User: Here are the sequences. What site does the binder cover?

Target, a putative bacterial zinc-finger domain-containing protein: MTCRELIDFIADYLVGELGESERSEFERHLILCPSCRAYLASYRQTLELLADDAVIEDVPEELVQAILKVRR

Starting minibinder: NHSPAAIAAARKAKSALLKIILYIQKNASKIIDFLKKENGDDDEKAKEDVREIFSVLEKEARKIGKILGDKKMEEKILNILRIMKNGMLAMIN

Structure prediction before any mutation:
């Protein structure tokens, strides 16, 4: 399993939706890769901070436009 | 000096920022592929786009932390952004 594959599986891993083989490979990669461990921890912390704000709704369009403007 | 309206707006902005952070975390490889294609597969230009995106997000996090008076939350968000930025830059090679 590559780092890119791990990131694509993060959401499914955390809700227990990975198949046994994929889960085993995901967990093996975490043992071998400090960067992916840090990335997973950052994802968990993001979810924790969002849980403090009650219901999650759509992303405000103004923030999306601000990010897109920076790309120029 | 923080009016109730300014605090309410900052809380909404915090929620929006965290939703954008979560979206980027879940879609990092797709975003990198998009940035590389938009830059004609120029990795250095794609890396600059990543840095610019995170610069904007970091500025928003600092603004929100100041209005809410919540330095601990601000530092958590800035650390999350640093880890994301470094991970995405490493994917562009």
């Amino acid at each position: 399993m590559t780092c890119r594959e791990l990131i694509d599986f993060i959401a499914d891993y955390l809700v227990g939706e990975l198949g046994e083989s994929e889960r085993s490979e995901f967990e093996r990669h975490l043992i071998l890769c400090p960067s992916c461990r840090a990335y997973l921890a950052s994802y968990r912390q993001t979810l924790e901070l969002l849980a403090d704000d009650a219901v999650i709704e759509d992303v405000p369009e103004e923030l999306v436009q601000a990010i897109l403007k920076v790309r120029r | 000096n923080h009016s109730p309206a300014a605090i309410a707006a900052a809380r909404k902005a915090k929620s929006a920022l965290l939703k954008i952070i979560l979206y980027i975390q879940k879609n990092a490889s797709k975003i990198i592929d998009f940035l590389k294609k938009e830059n004609g597969d120029d990795d250095e230009k794609a890396k600059e786009d990543v840095r610019e995106i995170f610069s904007v997000l970091e500025k928003e996090a600092r603004k929100i932390g100041k209005i809410l008076g919540d330095k601990k939350m601000e530092e958590k968000i800035l650390n999350i952004l640093r880890i994301m930025k470094n991970g995405m830059l490493a994917m562009i090679n």

Advisor: It covers a helical surface with nonpolar side chains such as the target's Ile7, Tyr39, Tyr43, Leu49 and Leu50, flanked by charged Arg4, Asp8 and Asp53. The binder meets it with its first and third helices. All structures and outcomes here are computed predictions rather than laboratory measurements.

User: What does K14R do in the binder's first helix?

Advisor: Predicted binding is essentially unchanged. Arginine keeps the salt bridge that Lys14 makes with the target's Asp53, though it packs less against that residue. Either positive side chain seems to serve, and Lys14 stays.

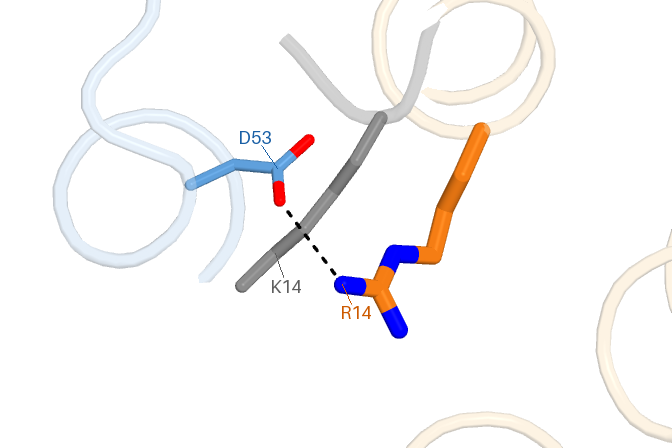
K14R beside the target's Asp53, with the old side chain gray, the new one orange and target residues blue. Each close-up shows one of several predicted models, with close polar atoms joined by dashes; the discussion ignores those that don't recur across predictions.

User: What about E60S in the second helix with M84T in the third?

Advisor: The pair brings no predicted gain or loss and is not kept. Glu60 only grazes the target's Leu63, and serine has no lasting contact. Thr84, like the methionine, just brushes the target's Tyr39, and it also skims Ser42.

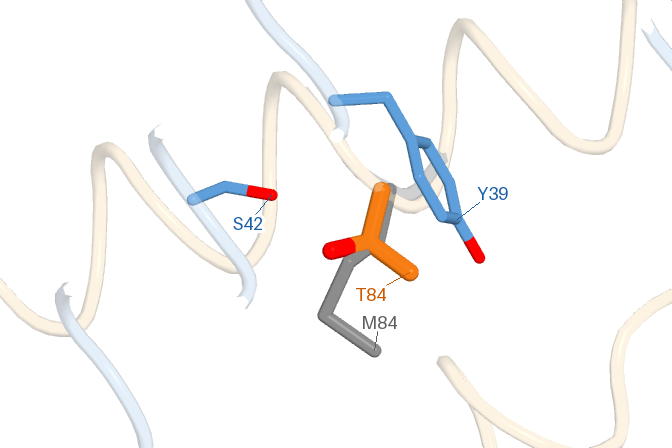
M84T near the target's Tyr39 and Ser42, with the old binder laid onto the new pose.

User: How does I20V with E38L fare, both in the first helix?

Advisor: Predicted binding stays level, so neither is adopted. The shorter valine loosens Ile20's packing on the target's Val59, Leu63 and Ile67, while Leu38 reaches the target's Arg71, where glutamate had no steady partner. These effects may cancel, or both may be minor.

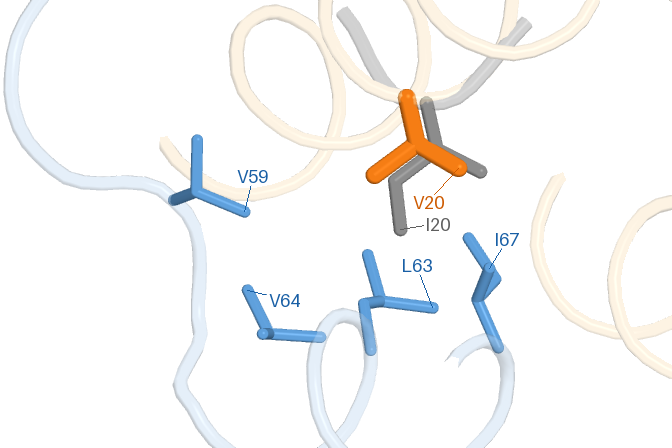
I20V with the target's Val59, Leu63, Val64 and Ile67.

User: And L18A with Q25L, on the same helix?

Advisor: This variant is predicted to impair binding severely and is dropped. It has no reliable docked arrangement, so only the old contacts can be read. Leu18 packs on the target's Leu49 and Leu50, while Gln25 lies against Tyr43 and hydrogen-bonds to Ser42, Thr46 and, through its backbone, Tyr39. Alanine offers less nonpolar surface and leucine's side chain cannot hydrogen-bond, so either replacement could be responsible.

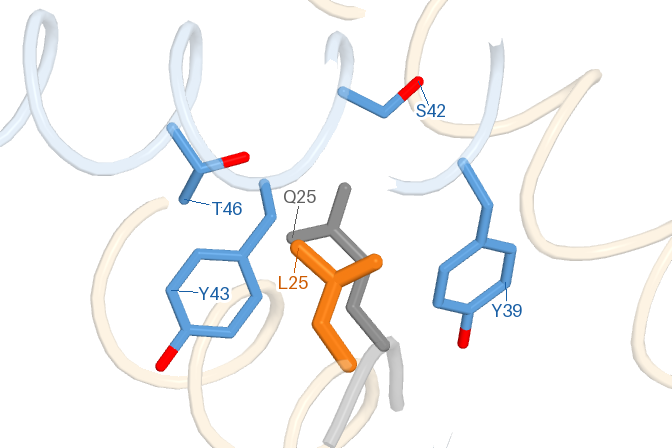
Q25L with the target's Tyr39, Ser42, Tyr43 and Thr46.

User: What happens with M84L and M91L in the third helix?

Advisor: Together they are predicted to improve binding, making this the best design so far. Leu84 packs on the target's Tyr39, which methionine only brushed, and Leu91 retains methionine's contacts with the target's Arg4 and Ile7. Nearby, the binder's Ile80 gains the target's Thr46, although the first helix loses some packing. Less flexible leucines may fit this surface better, but their contributions cannot be separated.

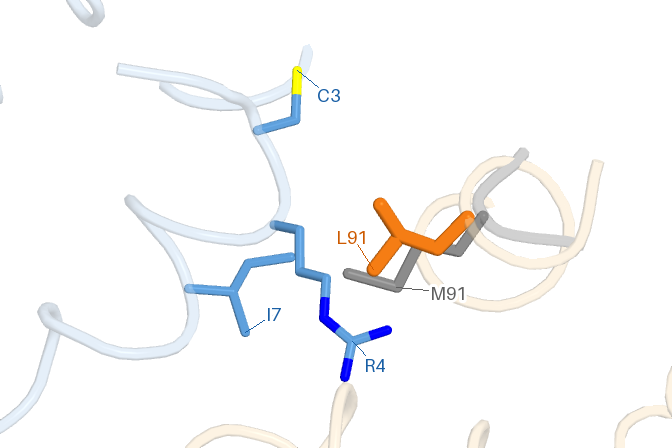
M91L beside the target's Cys3, Arg4 and Ile7.

User: With those leucines in place, what does A28Y do in the first helix?

Advisor: The result is a predicted loss, so Ala28 stays. Tyrosine packs on the target's Ile7 and Tyr39, which alanine hardly reaches, and other first-helix residues gain contacts too. However, the binder's Leu91 loses Ile7. The bulky ring may be displacing a useful neighbor.

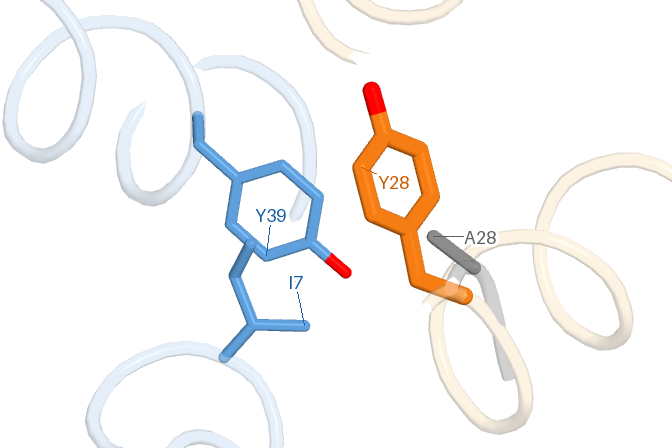
A28Y near the target's Ile7 and Tyr39, with the old binder laid onto the new pose.

User: What about L18M alone?

Advisor: It makes little difference to predicted binding and is not kept. Methionine covers the target's Leu49 and Leu50 as leucine does, and adds Thr46. Other contacts come and go, including the loss of a hydrogen bond from the binder's Gln25 to the target's Ser42. This greasy patch apparently accepts either nonpolar side chain.

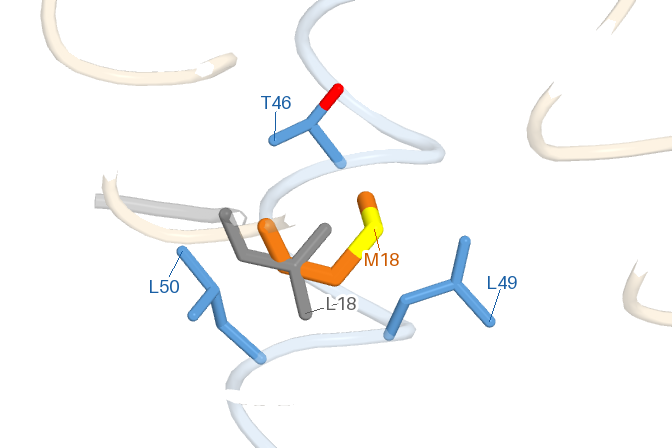
L18M against the target's Thr46, Leu49 and Leu50.

User: And S15V, about a helical turn earlier?

Advisor: No clear change in binding is predicted, and Ser15 remains. Serine skims the target's Leu50 and Asp53, whereas valine packs on Asp53. A nonpolar group probably gains little from lying against a charged one.

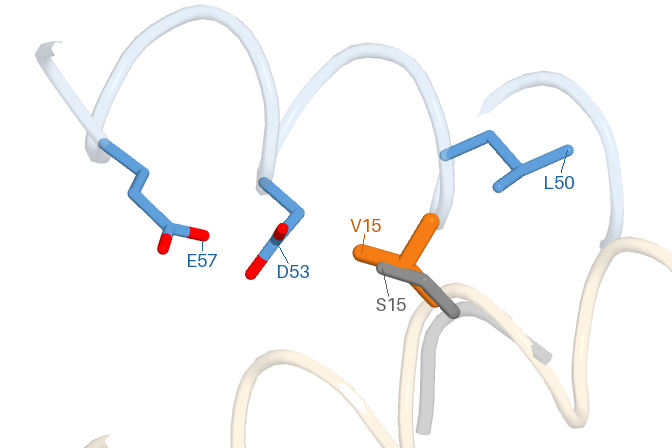
S15V near the target's Leu50, Asp53 and Glu57.

User: How does I77V fare in the third helix?

Advisor: The prediction is again neutral, so Ile77 stays. Both side chains make only glancing contact with the target's Leu49, so removing a methyl group likely costs little.

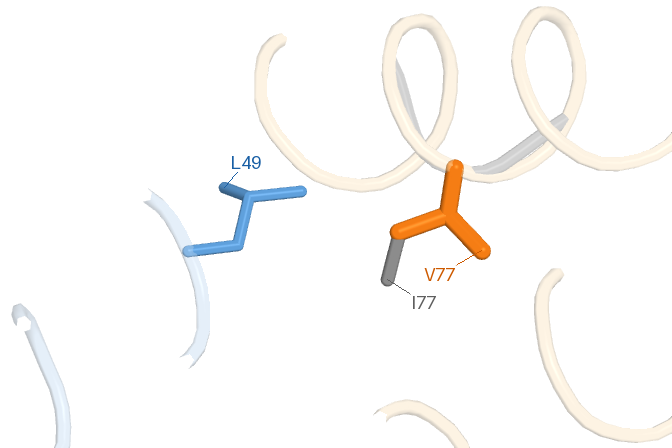
I77V near the target's Leu49, with the old binder laid onto the new pose.

User: What comes of L18H with Q25F?

Advisor: A large predicted loss follows, with no dependable pose, and the variant is discarded. Histidine brings polarity to the position facing the target's Leu49 and Leu50. Phenylalanine removes the amide that hydrogen-bonds to the target's Ser42 and Thr46. Both variants that replace Gln25 fare badly, which suggests it matters, but each also changes Leu18.

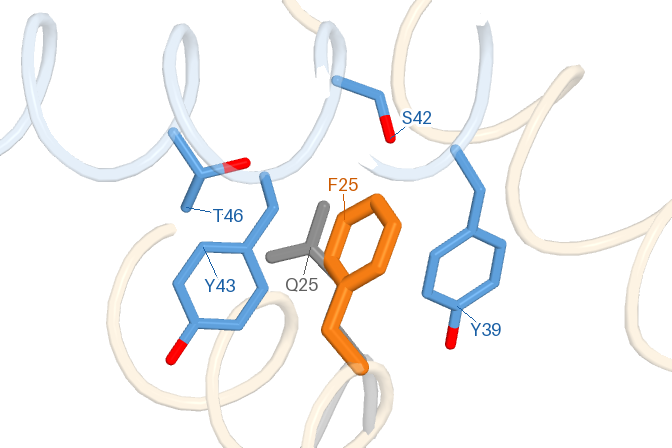
Q25F with the target's Tyr39, Ser42, Tyr43 and Thr46, the variant laid onto the earlier design's pose.

User: What does D33F do, further along the first helix?

Advisor: It is predicted to impair binding, so Asp33 is retained. Aspartate forms a salt bridge with the target's Arg4, while phenylalanine finds no steady partner. Losing the charge pair with nothing in return is the likely cause.

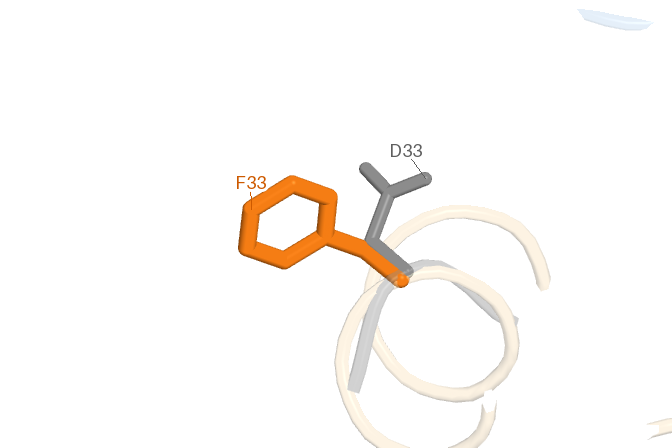
D33F with the old binder laid onto the new pose and no target residue close enough to be drawn.

User: And S15Q together with L18P?

Advisor: Predicted binding holds about steady, and neither is carried forward. Pro18 still packs on the target's Leu49 and Leu50, and Gln15 grazes Leu50 much as serine did. The binder's Lys14 loses its salt bridge to the target's Asp53, while its Ile21 and Leu22 gain packing. Proline usually strains a helix, so this tolerance deserves caution.

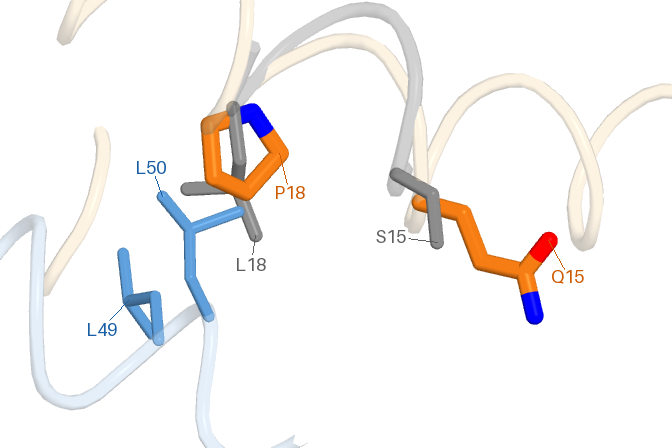
L18P and S15Q near the target's Leu49 and Leu50, with the old binder laid onto the new pose.

User: What about I24Y in the first helix?

Advisor: This replacement gives a predicted gain and joins the two leucines in the best design so far. Ile24 only brushes the target's Tyr39, and tyrosine does the same while lightly touching the target's Ala66 and Ile67. Such faint contacts do not explain the gain.

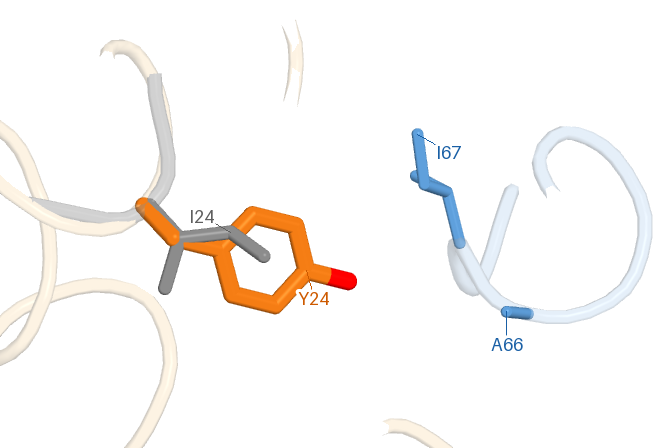
I24Y near the target's Ala66 and Ile67, with the old binder laid onto the new pose.

User: How does R11Q, early in that helix, compare with this design?

Advisor: The two are about equal in predicted binding, so Arg11 stays. Arginine only skims the target's Asp53 and Glu57, and glutamine skims just Asp53. The charge seems too loosely engaged to matter much.

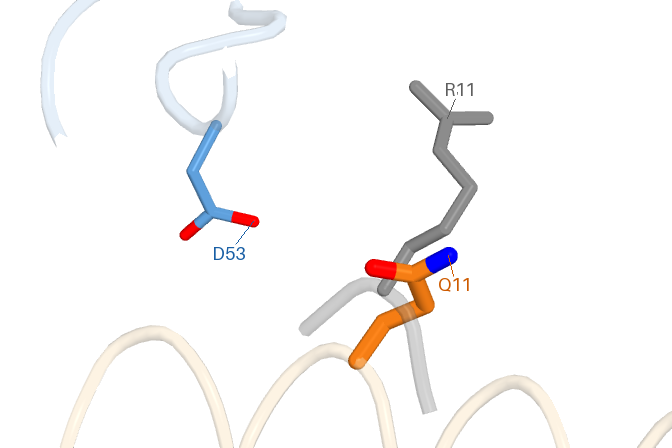
R11Q near the target's Asp53.

User: And I80V in the third helix?

Advisor: Neither a gain nor a loss is predicted, and Ile80 remains. Valine keeps isoleucine's packing on the target's Ser42 and Gln45 but gives up Thr46, a contact that appears dispensable here.

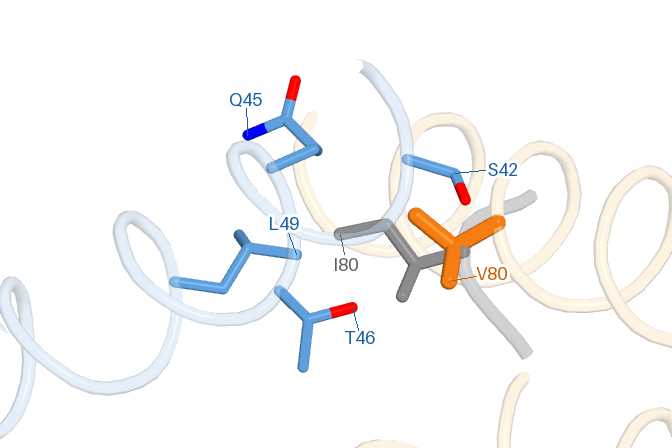
I80V with the target's Ser42, Gln45, Thr46 and Leu49.

User: What happens with E60R and I83F?

Advisor: The pair is predicted to impair binding greatly and is set aside. Arg60 removes Glu60's like-charge encounter with the target's Glu62 but finds no stable contact. Phe83 adds the target's Tyr39 to isoleucine's contacts with Ala38 and Ser42. Meanwhile, the target's Ser42 loses its backbone hydrogen bond from the binder's Gln25 and its packing with Ile80. Crowding by the ring is plausible, though the arginine cannot be ruled out.

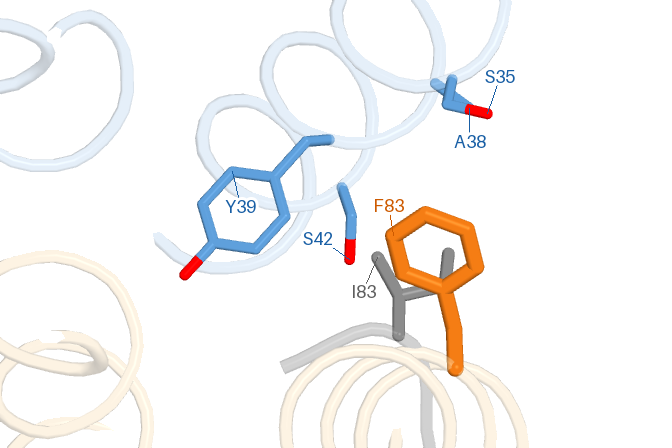
I83F with the target's Ser35, Ala38, Tyr39 and Ser42.

User: What does G87M do in the third helix?

Advisor: It is predicted to improve binding and is kept. Glycine has no steady contact, whereas methionine packs on the target's Ile7, Ser35, Cys36 and Tyr39. The pose shifts, and the binder's Ile83 now reaches Tyr39 too. A flexible nonpolar chain probably fills empty space here, and methionine also suits a helix better than glycine does.

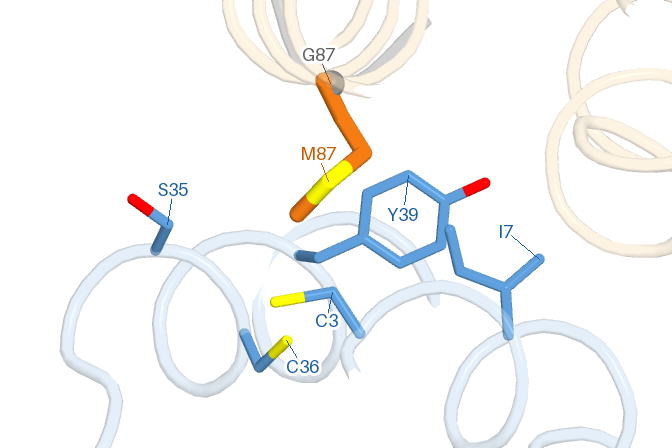
G87M with the target's Cys3, Ile7, Ser35, Cys36 and Tyr39, the old binder laid onto the new pose.

User: Which design is best overall?

Advisor: The one combining I24Y, M84L, G87M and M91L. It shows a large predicted gain over the start, with a confidently modelled interface.

Final minibinder: NHSPAAIAAARKAKSALLKIILYYQKNASKIIDFLKKENGDDDEKAKEDVREIFSVLEKEARKIGKILGDKKMEEKILNILRILKNMMLALIN

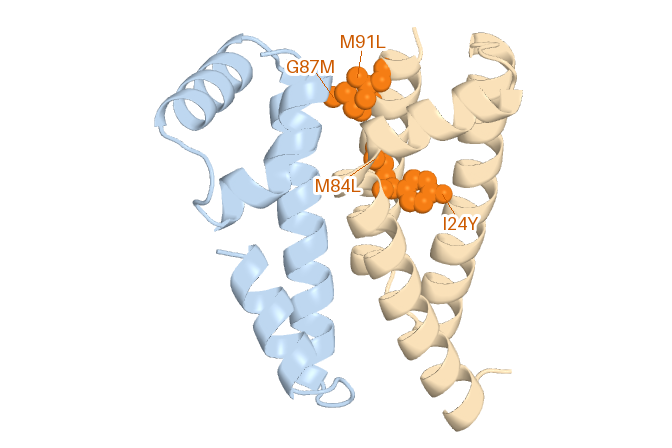
The whole final complex, with the target pale blue, the binder pale orange and side chains that differ from the start as orange spheres.

User: So what does this target want from a binder?

Advisor: The predictions favor nonpolar coverage around the target's Ile7 and Tyr39, supplied by the binder's Ile83, Leu84, Met87 and Leu91. Beside them, a medium-sized nonpolar residue at binder position 80 meets the target's Ser42 and Gln45, and Lys76 lies against Gln45 and Leu49.

On the first helix, they favor nonpolar side chains at 18 and 22 over the target's stretch from Tyr43 to Leu50, and tyrosine at 24 for unclear reasons. The modelled polar anchors are Gln25 with the target's Ser42 and Thr46, Ser29 with Asp8, and Asp33 with Arg4. A positive residue at 14 pairs with the target's Asp53 but seems less essential.

The predictions argue against tyrosine at binder position 28, trading Asp33 for phenylalanine, replacing Leu18 and Gln25 together, and combining Phe83 with Arg60. They favor filling open space while preserving the central hydrogen bonds and the salt bridge to the target's Arg4.